Q: The target is a type II toxin-antitoxin system death-on-curing family toxin.

Target sequence: MITLDEVLQLHEKSIRDYEGSLGVRDMNLPESAVVRPLQSFGGTEFYPTPFDKAAAIIESIVRNHPFIDGNKRTGFLAGFALLYRVGLLIAADQEMAYNFVIDIASSNISFEDIGLWPQQNTQPISL

Starting antibody Fv, numbered sequentially along each chain: VH: QVQLVQSGAEVKKPGASVKVSCKAFGYTFDDYFIHWVRQAPGQGLEWVGWIFPIFGFTNYAQKFQGRVTMTRDTSISTAYMELSRLRSDDTAVYYCARDIDEFTNIGTFDYWGQGTMVTVSS VL: DIQMTQSPSSVSASVGDRVTIACRASQSISNDLNWYQQRPGKAPQLLIYAASTLQSGVPSRFSGSGSGTDFTLTINSLQPEDFATYYCQQSESNPYTFGGGTKLEIK

A model of the two together, with the target as the first chain:
């Protein structure tokens, strides 16, 4: 899984390497983003698969804008790290990845389709 | 201009280790996968593995698993490959190369370092 | 692992000639095929990716074609700087693998 500290570090790196404003709009937003994949009710996870968990954190960061800048990059990289940690490597080209993130940011993709995208665009790797 | 500059040639004895460096210029080092590829004298190219600098995540060809370690220092835009328990058949030029795509592992290598000759001999 | 087979292993040609180099994958790699040029004593350089897309700065006399398992690099009107070794490489899956190379020599 991805921790709050890791998400904050991804944001800092995204801003340091590309011009933009460092900062958290509301600390509750990145905290909510890292917790969302783990949510459950009555012992049943809302996001049971790695793809559902990735969809949850990507959507929360990209769509809800916890940071002043770098939300698209931070959201995508958080999902990438989550999937890598269970042996799934994103294997889409830069244009496909960019279009995916833009569709999330502009609300042009449903949550179900956000989860479908990594199902279709990852390959297994040996860790 | 994108450029990868590698450390100089090394001569090692069997059983030793070697660490090759690859310093990146002209792009955001953290965001592109760095691959390592080797070429034995008079032979073809062999993929060794990759590192994704932003996380330090790695993946190695099975042949090298347990003997290779790839690391990086993002503060100086430098990737490293260390190969241990060297054998004479590890004698090769070791290249670093950048993956063409930002944030994704496409496996297309658009810029290459100049290569580092590693000679393993008694 | 996906095996990449190149043919021929070497070819002799003259400036101005047209040369074709074949590359075959042991299983389908769709269009995930790259071509590299390596001049003696130099690092490889990307020529073509995605089977047919020329890398920026590569002369238009180079072209790539094919999909699935069978791919071709074509060099039209050879120039003196084209005498080198050429490698295909699949980018479909880890571990990434290279063909054995084709040495293009001056006749």

A: All structures and binding effects discussed here are computed predictions, not measurements.

Q: With the starting design as the reference, how would you sum up the binding effect of heavy Phe57Val?

A: Greatly reduced binding is predicted. In the reference, this CDR-H2 phenylalanine rests against the target's helical residues Phe80, Ala81 and Tyr84. The mutant has no reliable modelled pose, so its contacts are unknown, but a short, branched valine probably cannot cover the same surface.

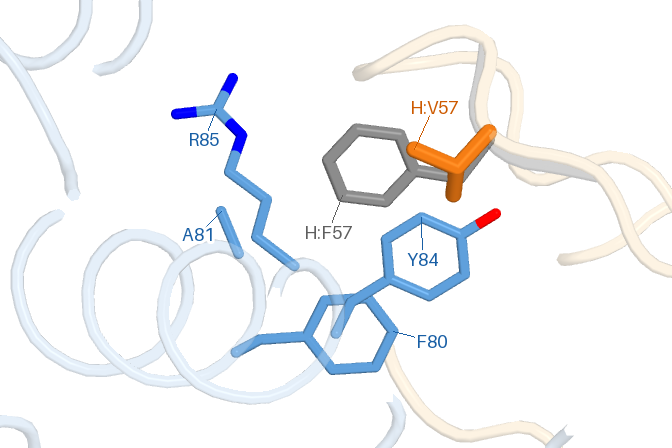
Heavy Phe57Val is overlaid on the reference pose, with the old side chain in gray, the new one in orange, and target Phe80, Ala81, Tyr84 and Arg85 in blue. Dashes in these pictures mark polar contacts in a single prediction; only those that persist from model to model count as bonds in the text.

Q: What does heavy Phe33Tyr, in CDR-H1, do to binding?

A: It weakens predicted binding. Phenylalanine sits against target Phe80 and Leu89, whereas tyrosine only grazes them, suggesting that the added hydroxyl fits this nonpolar spot poorly. Other contacts shift too: heavy Asp30 gains a salt bridge to target Arg16, while heavy Asp101 loses its hydrogen bond to the backbone of target Gln94.

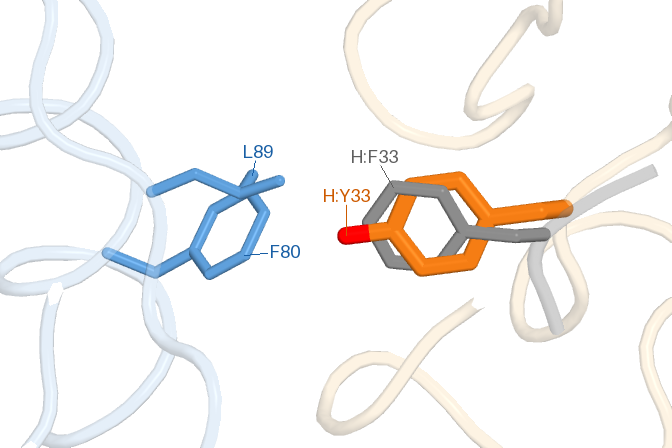
Heavy Phe33Tyr is shown with target Phe80 and Leu89.

Q: Would the heavy Phe57Met mutant be preferred over the reference?

A: No, the reference is predicted to bind far better. This mutant cannot be placed on the target with confidence. Methionine is hydrophobic but flexible, so the surface formed by target Phe80, Ala81 and Tyr84 seems to need the shape of the phenyl ring as well as its nonpolar character.

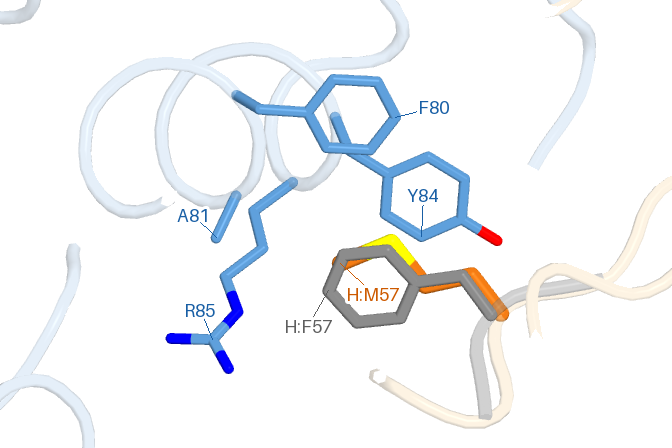
Heavy Phe57Met appears beside target Phe80, Ala81, Tyr84 and Arg85.

Q: Does heavy Asp30Asn, in CDR-H1, hurt binding?

A: Yes, it hurts predicted binding badly. The aspartate lies near target Asp17, which is also negative, so removing its charge might seem helpful. Yet the asparagine mutant has no dependable pose, and the reference's contacts do not explain the loss.

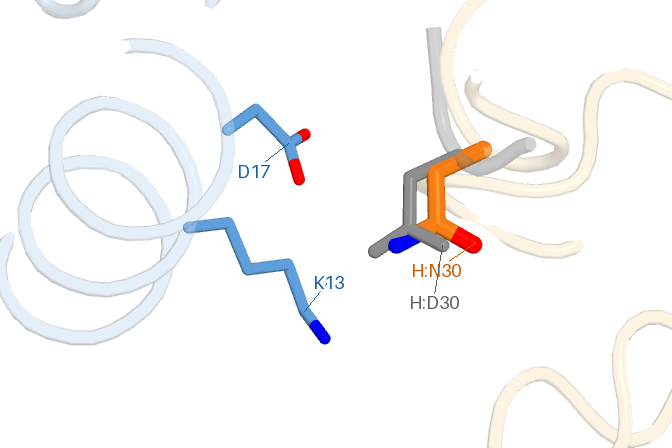
Heavy Asp30Asn is drawn with target Lys13 and Asp17.

Q: Is heavy Thr104Ile beneficial, detrimental or neutral?

A: Detrimental, by prediction. This CDR-H3 threonine lies against target Phe76 and Ala92 and hydrogen-bonds to the Ala92 backbone. Isoleucine contacts target Asp93 and Gln94 instead, and heavy Glu102 loses its hydrogen bond to that glutamine. The site probably suits a compact side chain with a hydroxyl.

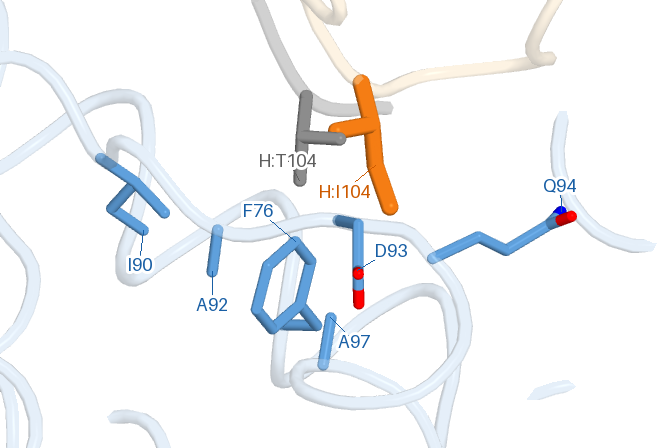
Heavy Thr104Ile is shown among target Phe76, Ala92, Asp93 and Gln94.

Q: What is the binding consequence of heavy Phe55Ser, in brief?

A: Sharply reduced binding is expected. The CDR-H2 ring nestles among target Leu10, Leu77, Phe80 and Ala81, a hydrophobic patch on the helices. No trustworthy pose emerges with serine, which is presumably too small and polar to fill that space.

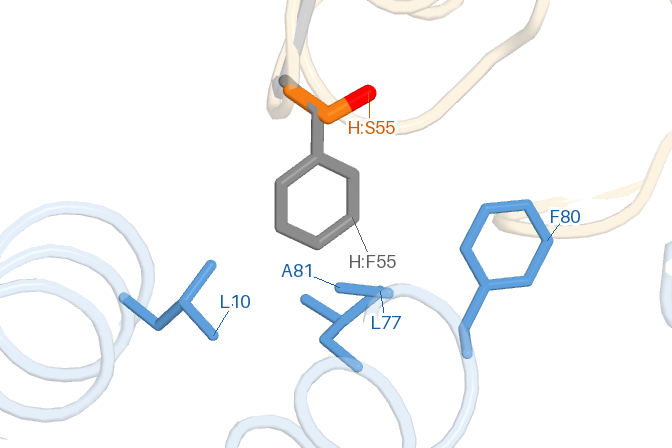
Heavy Phe55Ser is overlaid on the reference pose with target Leu10, Leu77, Phe80 and Ala81.

Q: What happens to binding with light Asn94Tyr, in CDR-L3?

A: Predicted binding strengthens, and this mutant becomes the reference. Asparagine only brushes target Leu89 and Gln123, both in strands, while tyrosine settles against Leu89. The larger ring plausibly buries more of that leucine. Elsewhere, heavy Thr104 gains a hydrogen bond to the backbone of target Gln94, and heavy Trp50 loses its contact with target Tyr84.

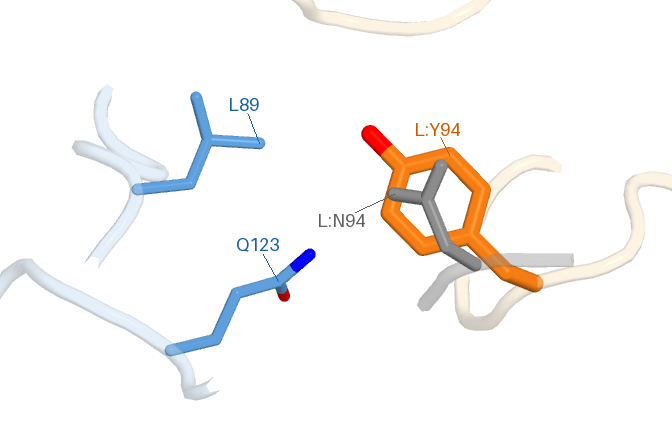
Light Asn94Tyr appears with target Leu89 and Gln123.

Q: Would heavy Asp31His be favored over this reference for engaging the target?

A: Yes, it is predicted to bind better, so the swap joins light Tyr94 in the reference. The CDR-H1 aspartate forms a salt bridge with target Arg73 and a hydrogen bond with target Tyr18, but sits close to the target's negative Asp17. Histidine hydrogen-bonds to the backbone of target Lys13 and leans on target Ser14 and Tyr18. Less repulsion and the new contacts appear to outweigh the lost salt bridge.

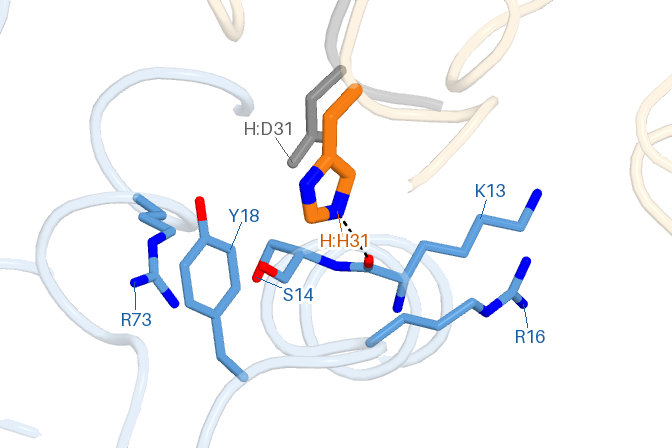
Heavy Asp31His is drawn with target Lys13, Ser14, Arg16, Tyr18 and Arg73.

Q: Does heavy Glu102His, in CDR-H3, harm binding?

A: Yes, the computed loss is large. Histidine keeps the glutamate's hydrogen bond and packing with target Tyr18, but the backbone hydrogen bond to target Gln94 disappears. Heavy Phe55 also loses contact with target Leu77 and Phe80, so the cost may come partly from disturbing the hydrophobic patch.

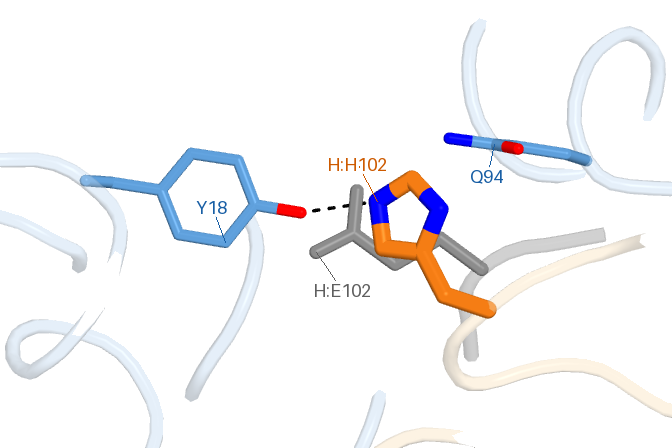
Heavy Glu102His is shown beside target Tyr18 and Gln94.

Q: Which label fits heavy Thr104Asn: beneficial, detrimental or neutral?

A: Strongly detrimental in the predictions. In the current reference, threonine touches target Phe76 and Asp93 and hydrogen-bonds to the backbone of target Gln94. With asparagine, the pose is uncertain. Since isoleucine also falls short, threonine's particular pairing of methyl and hydroxyl probably matters.

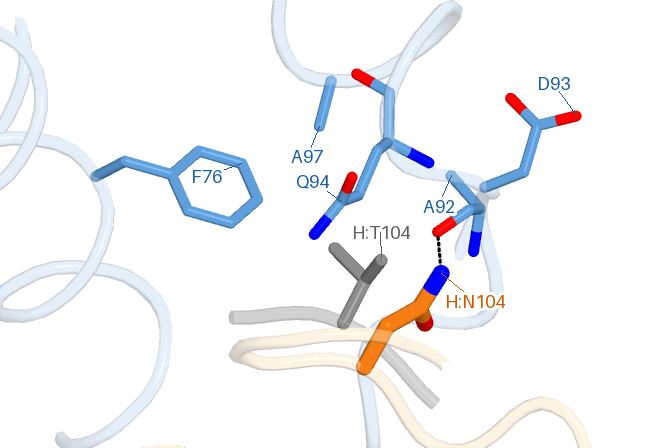
Heavy Thr104Asn appears among target Phe76, Ala92, Asp93 and Gln94.

Q: Can you summarise the effect of heavy Ile54Ser?

A: Predicted binding is much reduced. This CDR-H2 isoleucine presses against target Leu10 and Lys13, and the serine mutant cannot be positioned reliably. A likely cause is lost nonpolar contact with the leucine and the lysine's hydrocarbon stem.

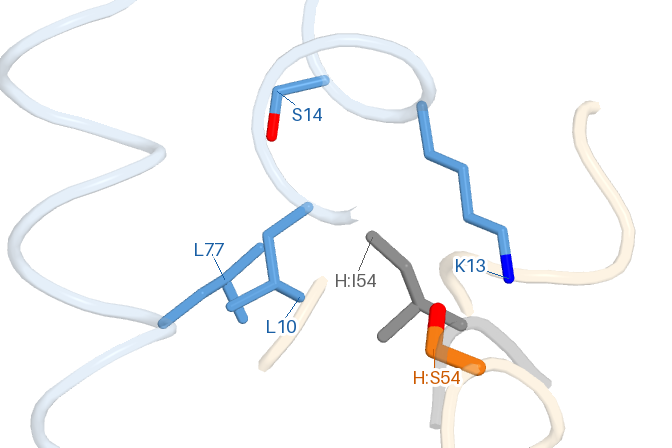
Heavy Ile54Ser is drawn with target Leu10, Lys13, Ser14 and Leu77.

Q: What does heavy Asn59Ser, also in CDR-H2, do to binding?

A: Nothing notable; predicted binding holds steady, and the reference keeps asparagine. The asparagine skims target Ile125, and serine is similarly marginal against target Ile125 and Ser126. Heavy Trp50 regains target Tyr84 and light Tyr94 reaches target Ile125, without a clear net benefit.

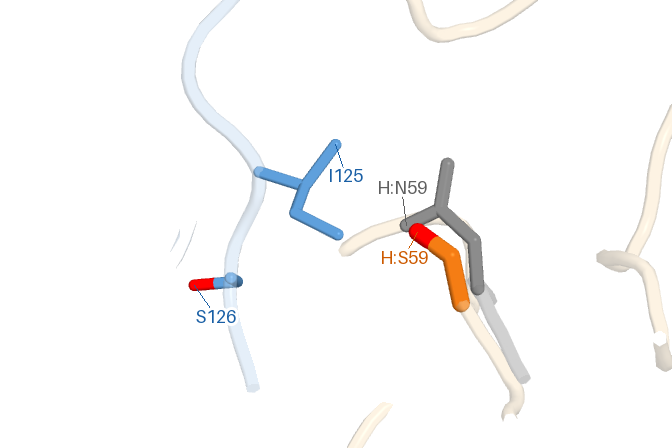
Heavy Asn59Ser is shown with target Ile125 and Ser126.

Q: Would light Tyr94Phe be preferred over the reference?

A: Yes, its modelled binding is better, and it becomes the reference with heavy His31 retained. Tyrosine at this stage contacts target Leu89 and Gln123. Phenylalanine keeps both and adds target Ile125, while heavy Trp50 again meets target Tyr84. Dropping the hydroxyl may let the ring sit more comfortably on this largely nonpolar surface.

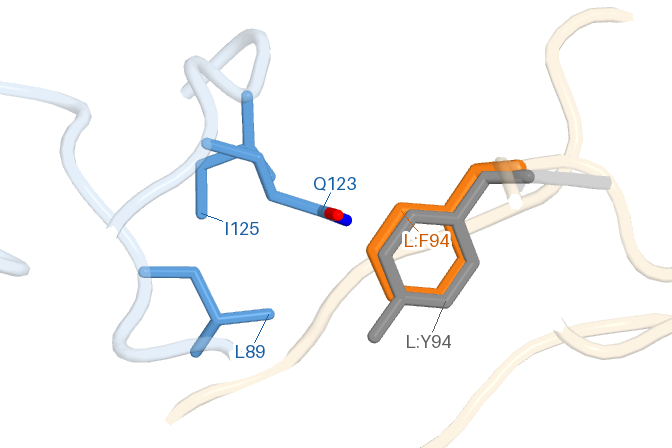
Light Tyr94Phe appears beside target Leu89, Gln123 and Ile125.

Q: Does heavy Asp30Thr hurt binding?

A: Yes, predicted binding falls steeply. In this reference, the aspartate forms a salt bridge with target Arg16, whereas threonine makes only glancing contact with target Lys13 and Arg16. Together with the asparagine mutant, this suggests that the negative charge is useful, although the starting model lacks that salt bridge.

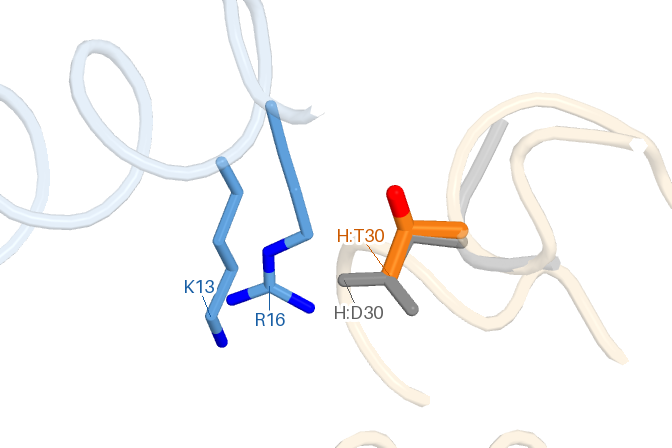
Heavy Asp30Thr is drawn with target Lys13 and Arg16.

Q: Would you call heavy Phe57Trp beneficial, detrimental or neutral?

A: Detrimental, by a wide predicted margin. Phenylalanine still lies against target Phe80, Ala81 and Tyr84, and the tryptophan mutant yields no convincing pose. Its larger ring system may not fit. Taken with valine and methionine, this points to a close match between the site and phenylalanine's size and shape.

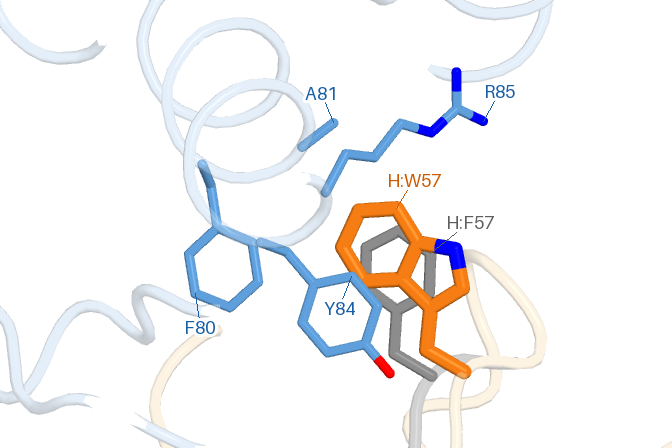
Heavy Phe57Trp is shown with target Phe80, Ala81, Tyr84 and Arg85.

Q: How would you sum up light Phe94Thr?

A: Greatly reduced binding is predicted. Threonine gives up the ring's contacts with target Leu89 and Ile125 and scarcely reaches target Gln123. Like the original asparagine, it seems too short to span this surface.

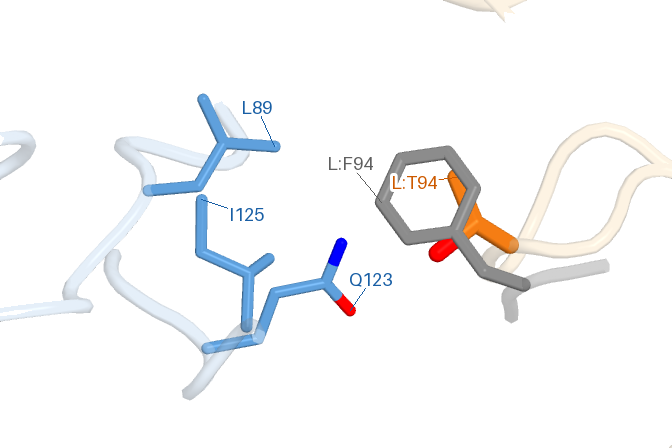
Light Phe94Thr appears with target Leu89, Gln123 and Ile125.

Q: What does heavy Ile106Leu, in CDR-H3, do to binding?

A: Predicted binding is essentially unchanged, and the reference keeps isoleucine. That residue rests on target Asp93, while leucine hardly meets it. The contact probably contributes little, as might be expected of a nonpolar side chain beside a charged loop residue.

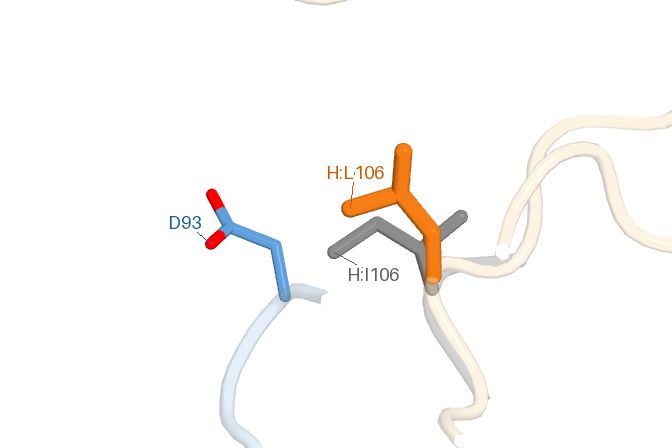
Heavy Ile106Leu is drawn beside target Asp93.

Q: Which design ranks best overall?

A: The mutant carrying heavy Asp31His and light Asn94Phe, which is predicted to bind far better than the start and has a confidently modelled interface.

Its sequence: VH: QVQLVQSGAEVKKPGASVKVSCKAFGYTFDHYFIHWVRQAPGQGLEWVGWIFPIFGFTNYAQKFQGRVTMTRDTSISTAYMELSRLRSDDTAVYYCARDIDEFTNIGTFDYWGQGTMVTVSS VL: DIQMTQSPSSVSASVGDRVTIACRASQSISNDLNWYQQRPGKAPQLLIYAASTLQSGVPSRFSGSGSGTDFTLTINSLQPEDFATYYCQQSESFPYTFGGGTKLEIK

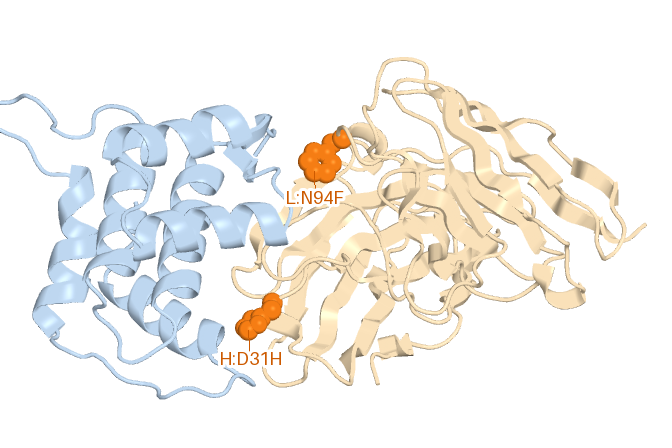
The whole final complex shows the target in pale blue and the binder in pale orange, with side chains that differ from the start as orange spheres.

Q: What does this target want from a binder?

A: The predictions favor a hydrophobic CDR-H2 against the helical surface of target Leu10, Leu77, Phe80, Ala81 and Tyr84. That means substantial nonpolar side chains like heavy Ile54 and Phe55, and specifically phenylalanine at heavy 57. Heavy Trp50, Phe52 and Phe103 also contact this surface, though no swap tests them. Phenylalanine is preferred to tyrosine at both heavy 33 and light 94, where the light-chain ring covers target Leu89, Gln123 and Ile125.

Among polar contacts, the predictions favor aspartate at heavy 30 near target Arg16, histidine over aspartate at heavy 31, glutamate at heavy 102 by target Tyr18 and Gln94, and threonine at heavy 104 for hydrogen bonding to the target backbone. Heavy 59 and 106 tolerate the conservative swaps tried.

They argue against shrinking the hydrophobic anchors, enlarging heavy Phe57, neutralising heavy Asp30 or trading heavy Thr104 for isoleucine or asparagine. Charge is best judged position by position, since replacing aspartate improves predicted binding at heavy 31 but sharply weakens it at heavy 30.